# Minibinder variants against a Fur family peroxide stress regulator

The target was a Fur family transcriptional regulator, the peroxide stress response regulator from Eubacteriales.

Target sequence: MKYSRQRAAILSFLQSRRDHPTAETVYTSVKEAFPNISLGTVYRNLNQLAEAGMIAKHSFGVLNIDHFDFNTSPHYHFVCTCCNAVIDLPMEPIDFAAIDAKASEGFDGLIEEHRLYFCGICKSCLDKTSRQASYGYVENGQAVPDCNCFPE

Starting binder: QFPGEERAAVYARLLDYAREIYRKNGPRMSERSKRKAMKIYREFMAAYKEEKRKAALAAATGQ

Structure prediction before any mutation:
Amino acid sequence: MKYSRQRAAILSFLQSRRDHPTAETVYTSVKEAFPNISLGTVYRNLNQLAEAGMIAKHSFGVLNIDHFDFNTSPHYHFVCTCCNAVIDLPMEPIDFAAIDAKASEGFDGLIEEHRLYFCGICKSCLDKTSRQASYGYVENGQAVPDCNCFPE
Amino acid sequence: QFPGEERAAVYARLLDYAREIYRKNGPRMSERSKRKAMKIYREFMAAYKEEKRKAALAAATGQ
């Protein structure tokens, strides 16, 4: 009973969001309703929900940090290297098995999965880079964009 | 915490979601994933029934 309320709260929180939260973000939100919940319990529930196919788990970035996604349909992500935002691409799904099959040509190992996401500069960061007078400072007579002005 | 009707409504929404995901993704799910999904579904169903029972009892006793 206690665990079913915690799990329901975690899943409901994810259902309300589109920003691919980390376990720590979920924990911070759920702790308001369950003050004694641990980060370990939140992470365990997130993994159980992902193993049951009710949410998706993705690893992004240099630190390979897990992000959780209520959308379980196959789709692709973009990671902004400037602000670290994780954004759904409107790209049509590619046959995931076909990618693995192609990679297996001439390779003697067993390929069981791949991870594919795109990296670059999101529209918001591109716009702030081109708006020098509004957001930057002047250096050597030129406006300098400050990418660290764009919090996640 | 949630009032009984609010908790029941939350479980009802999650049960609807679980049924939709199972219908949509079931052909691609392993048998192990299907069993884990069904275990979670039954957990939510039991919790839903318990909240409905509590609400009915409270209404009958004026509690």

All structures, and all gains or losses in binding, were computed rather than measured.

## The middle of binder helix 2

Under I40N, predicted affinity for the target fell sharply. The binder's Ile40 had rested against target Arg7, Leu49 and Met54, and with asparagine there the binder could not be placed reliably. A polar amide was probably a poor match for this largely hydrophobic patch.

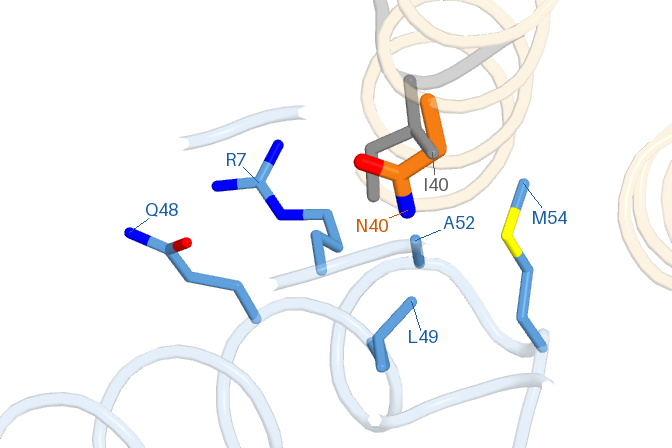
I40N overlaid on the earlier pose, with the old side chain gray, the new one orange and target Arg7, Gln48, Leu49, Ala52 and Met54 blue. Only one of the repeated predictions is pictured each time, with dashes for its possible hydrogen bonds; a bond that most other predictions lack is treated as absent in the text.

The I40Y variant was predicted to perform far worse than the starting design, which remained the incumbent. It too gave no dependable bound structure. Tyrosine offers ample nonpolar surface, so the patch seemed to be selective for size and shape as well.

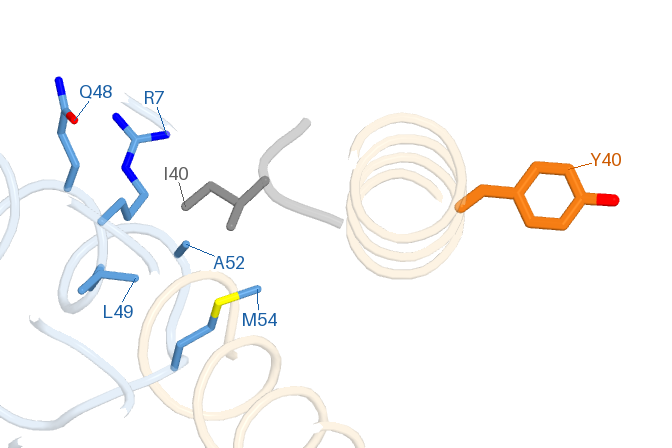
I40Y overlaid on the earlier pose, near target Arg7, Leu49 and Met54.

## The contact face of binder helix 1

Binding was evaluated for Y17H, which helped in the prediction and was carried forward. Binder Tyr17 had hydrogen-bonded to the backbone of target Met54 and Phe70 while lying against Phe70. Histidine kept the Met54 bond and the Phe70 packing but gave up the bond to Phe70. The smaller ring may have fitted more comfortably, though the contacts alone did not explain the gain.

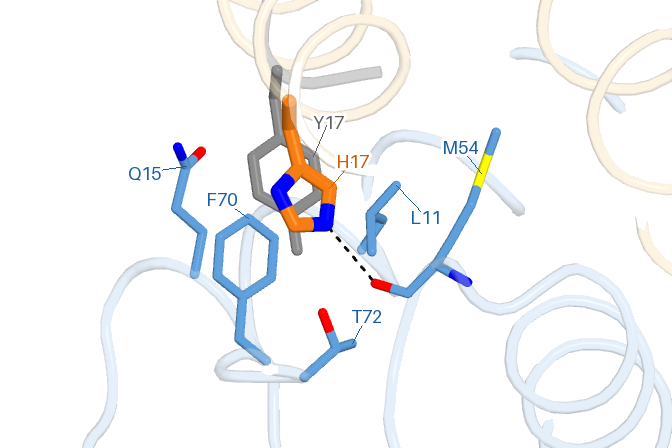
Y17H beside target Met54, Phe70 and Thr72.

With L14H added, modelled affinity went up, and this design became the incumbent. Binder His14 preserved the leucine's contacts with target Ala8 and Leu11, and added packing and a hydrogen bond with Ser12. A polar ring plausibly suited this boundary between hydrophobic and polar surface. Binder His17 and Ala18 also settled against target Met54, while the salt bridge to target Glu51 passed from binder Lys36 to Arg32.

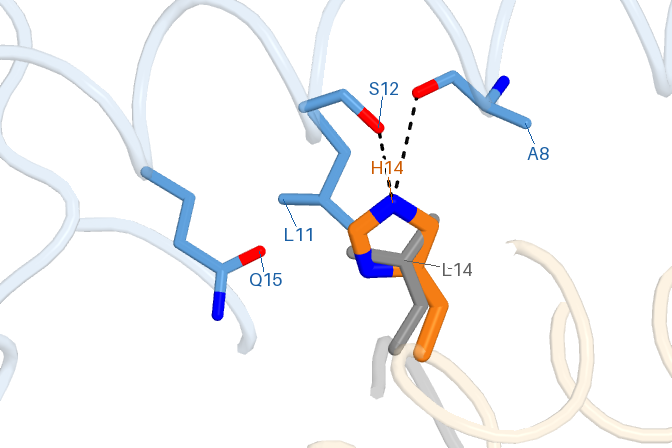
L14H beside target Ala8, Leu11, Ser12 and Gln15.

Against the target, the Y11H variant was computed to fare far worse than the incumbent. Binder Tyr11 had covered target Ser4 and Ala8, which histidine only grazed. Reaching these small side chains probably required the longer ring system of tyrosine.

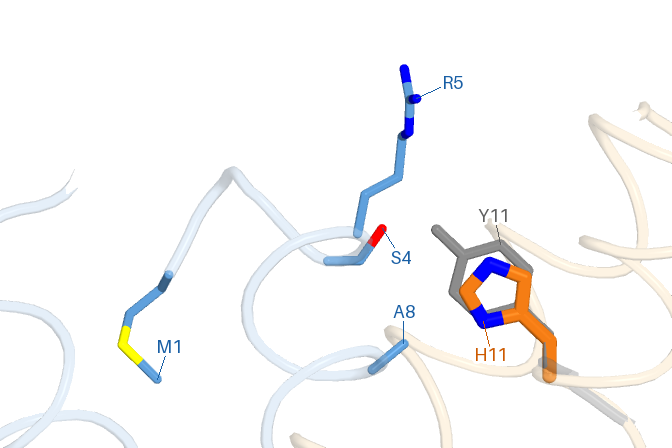
Y11H beside target Ser4, Arg5 and Ala8.

The next swap, H14S, hurt predicted binding. Serine lost the histidine's hydrogen bond to target Ser12 and scarcely reached Ala8, Leu11 and Met54. Binder Arg13 also lost its bond to target Gln15. Polarity alone was apparently insufficient at position 14 without the bulk to meet the target helix.

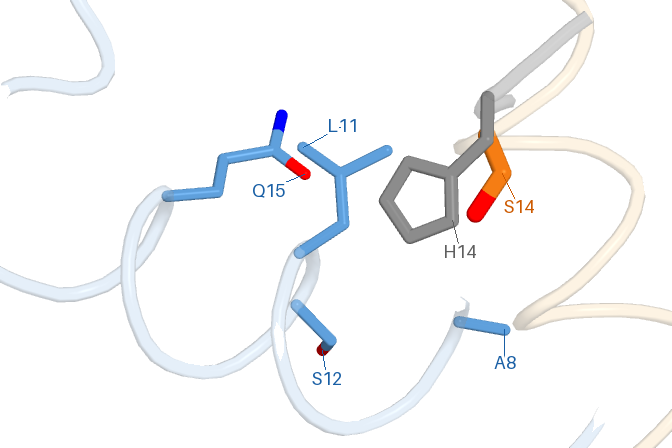
H14S beside target Ala8, Leu11, Ser12 and Gln15.

## Contacts around target Leu11, Glu51 and Met54

Under F44L, computed affinity went down. Binder Phe44 had lain across target Arg7, Ala8 and Leu11, whereas leucine made no lasting contact. Neighboring binder residues Tyr11 and Ile40 lost some packing too. Since leucine is also hydrophobic, the reach and flat face of the ring were the likely missing features.

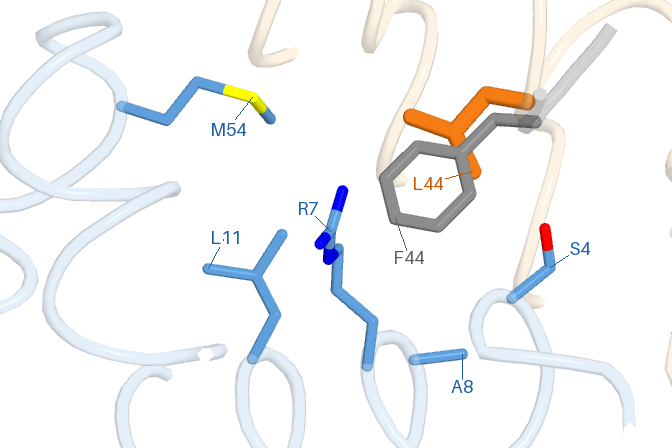
F44L beside target Arg7, Ala8 and Leu11.

The S33A design was predicted to perform on par with the incumbent and was not kept. Removing the hydroxyl eliminated a hydrogen bond to the backbone of target Glu51, leaving only a faint touch on Glu51 and Ala52. That bond may have been worth little, as is common when water can satisfy the same groups.

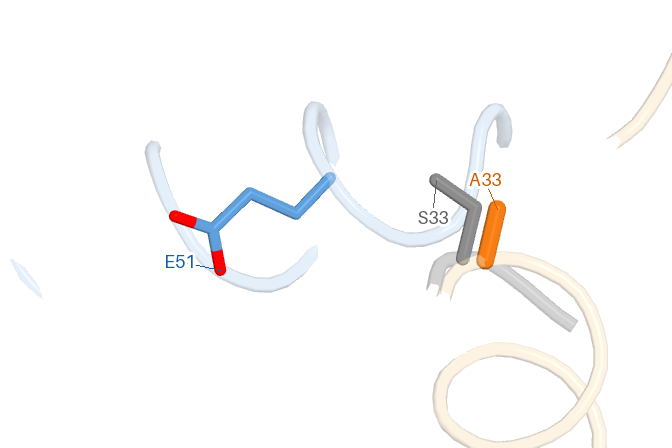
S33A beside target Glu51.

When binding was modelled for H17V, the swap hurt. Valine still met target Phe70, but its side chain could not hydrogen-bond to the Met54 backbone, and it no longer packed against that residue. Both tyrosine and histidine had made this bond, which suggested that it was a useful part of position 17.

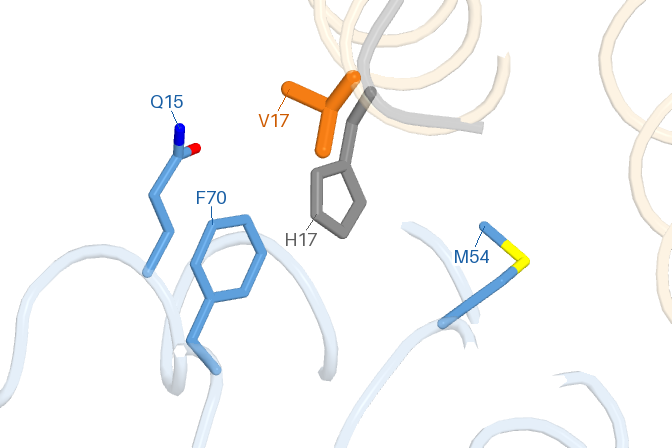
H17V beside target Gln15, Met54 and Phe70.

With A37E, expected affinity dropped steeply. Binder Ala37 had sat against target Ala52, and the glutamate variant yielded no trustworthy complex. Pressing a negative charge against nonpolar surface, close to target Glu51, was a plausible cause.

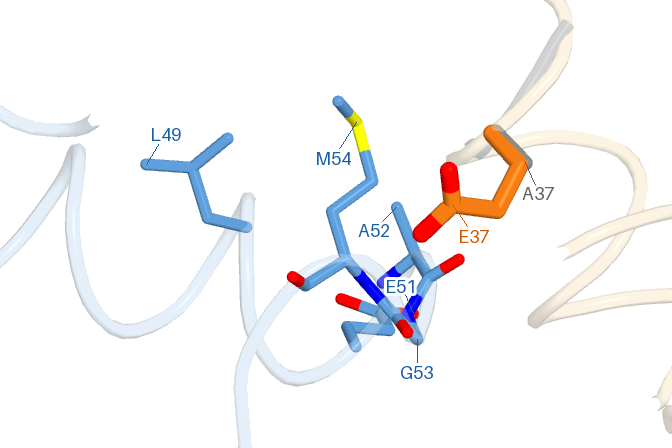
A37E overlaid on the earlier pose, near target Leu49, Glu51, Ala52 and Met54.

## The target helix ending at Ala52

The K36M variant performed better than the incumbent in the prediction and replaced it. Binder Lys36 had leaned on target Glu51 and Ala52, but in the incumbent the salt bridge to Glu51 belonged to binder Arg32. Methionine retained the packing and extended it to target Gln48. It probably offered a similarly long, flexible chain without the cost of partly burying a charge.

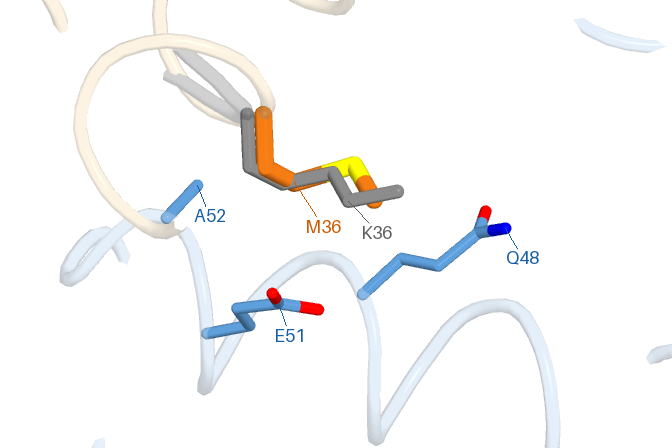
K36M beside target Gln48, Glu51 and Ala52.

Binding was computed for A37L, which neither helped nor hurt, so alanine stayed. Leucine kept the contact with target Ala52 and also reached Met54, to no evident benefit. Its tolerance suggested that glutamate's problem had been charge more than size, although that swap had been made before Met36 was present.

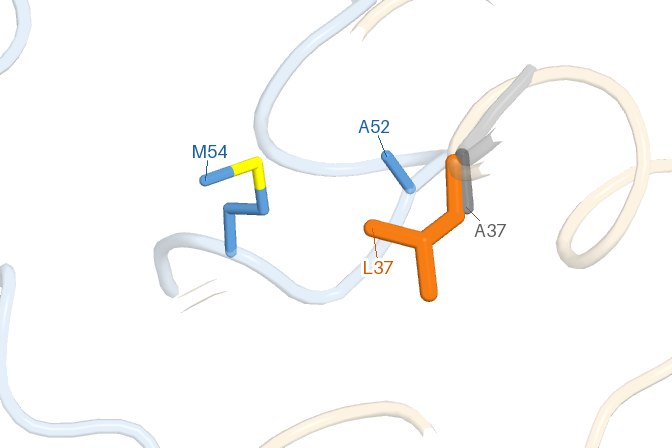
A37L beside target Ala52 and Met54.

## The rim of the interface

Under R7N, predicted affinity held steady, and the incumbent was unchanged. The binder's Arg7 had touched target Arg5, bringing like charges together, while asparagine had no persistent contact. Relief of the repulsion may have offset the lost packing, or neither may have mattered much.

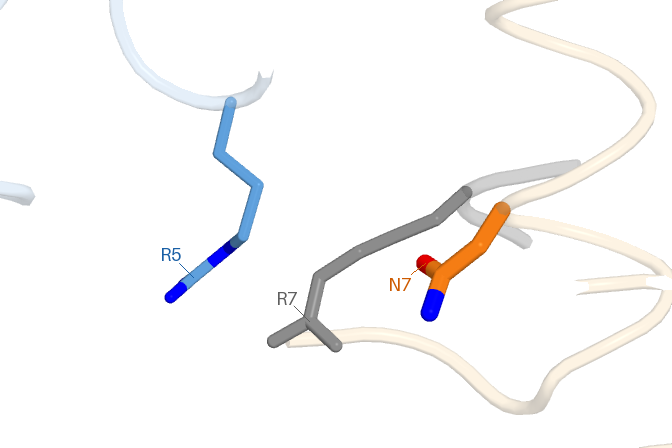
R7N beside target Arg5.

The A46R design was modelled as level with the incumbent and was set aside. Binder Ala46 had only brushed target Met1, and arginine found no stable partner. The position probably lay too far outside the interface for a long, charged side chain to matter.

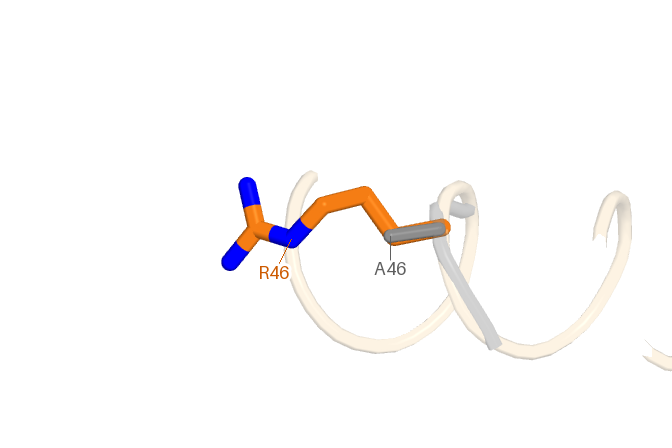
A46R, with no target residue close enough to be drawn.

The I21M swap made no clear difference to computed binding and was not carried forward. Binder Ile21 had contacted target Gly53, whereas methionine lay against Met54 and Thr72. Other contacts appeared, including a hydrogen bond from binder Asn25 to the backbone of target Gly53. These additions did not translate into a better design, for reasons the contacts left unclear.

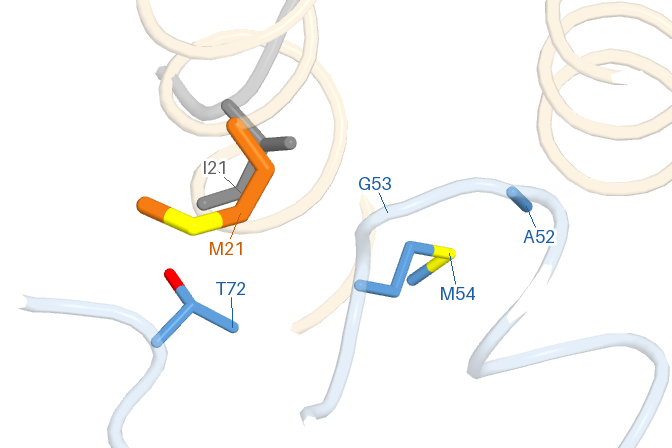
I21M beside target Ala52, Gly53, Met54 and Thr72.

## The target's N-terminal helix

With F44K, modelled affinity fell a long way. Lysine replaced the ring that had covered target Arg7, Ala8 and Leu11, and no reliable binding arrangement emerged. Like leucine, it lacked an aromatic face, and it probably did further harm by bringing a positive charge to nonpolar surface beside target Arg7.

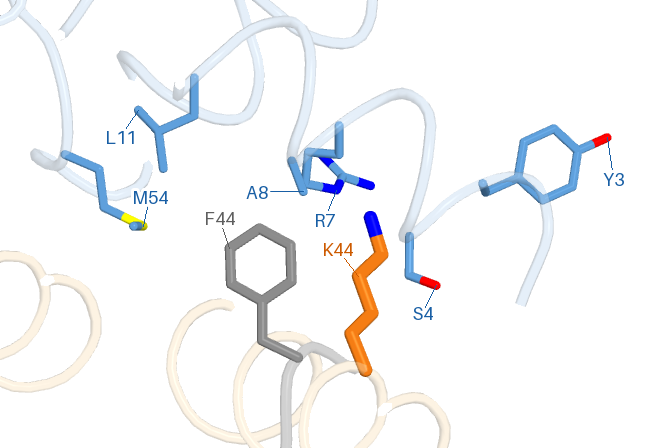
F44K overlaid on the earlier pose, near target Ser4, Arg7, Ala8 and Leu11.

Against the target, the E51G variant was predicted to match the incumbent, which stayed in place. The binder's own Glu51 had made only glancing contact with target Arg5, and glycine made none that lasted. Despite their opposite charges, the pair had apparently contributed little.

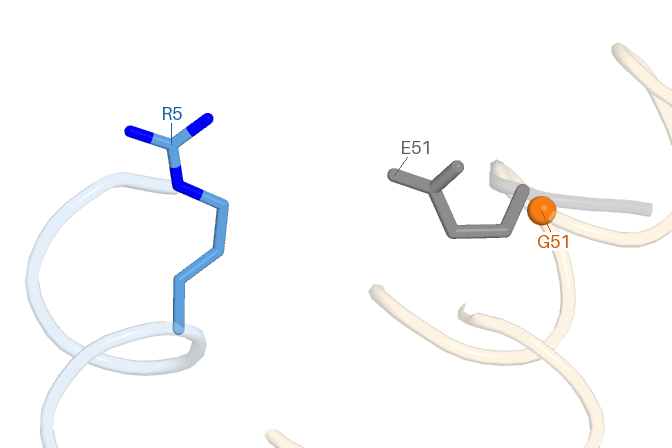
E51G beside target Arg5.

## What the target favored in a binder

The best design overall was L14H+Y17H+K36M. It was predicted to bind far better than the starting design, with a confidently modelled interface.

Final sequence: QFPGEERAAVYARHLDHAREIYRKNGPRMSERSKRMAMKIYREFMAAYKEEKRKAALAAATGQ

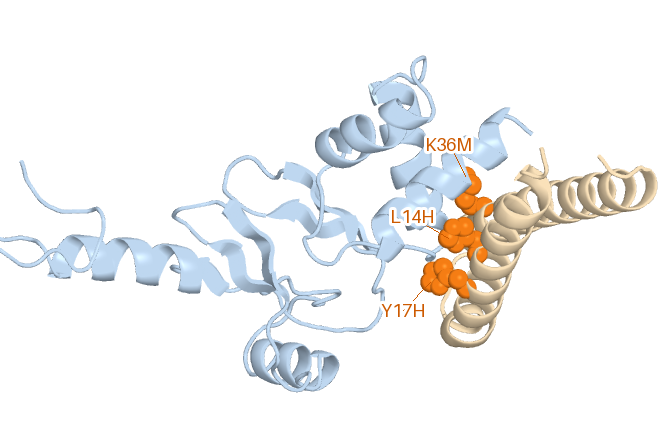
The whole final complex, with the target pale blue, the binder pale orange and the side chains of L14H+Y17H+K36M as orange spheres.

The predictions favored a closely fitted hydrophobic center on binder helix 2, with Ile40 against target Arg7 and Leu49, and the ring of Phe44 across target Arg7, Ala8 and Leu11. Beside target Ala52, they preferred uncharged side chains: methionine at binder position 36, and alanine or leucine at 37.

On binder helix 1, they favored rings with the reach to pack and the ability to hydrogen-bond. Tyr11 covered target Ser4 and Ala8, His14 combined packing with a bond to target Ser12, and His17 engaged the backbone of target Met54 while touching Phe70.

The swaps to avoid, by these predictions, were glutamate at binder position 37, asparagine or tyrosine at 40, leucine or lysine at 44, and shorter replacements for Tyr11, His14 or His17. Binder positions 7, 21, 33, 46 and 51 each tolerated the single swap tried, without a predicted gain.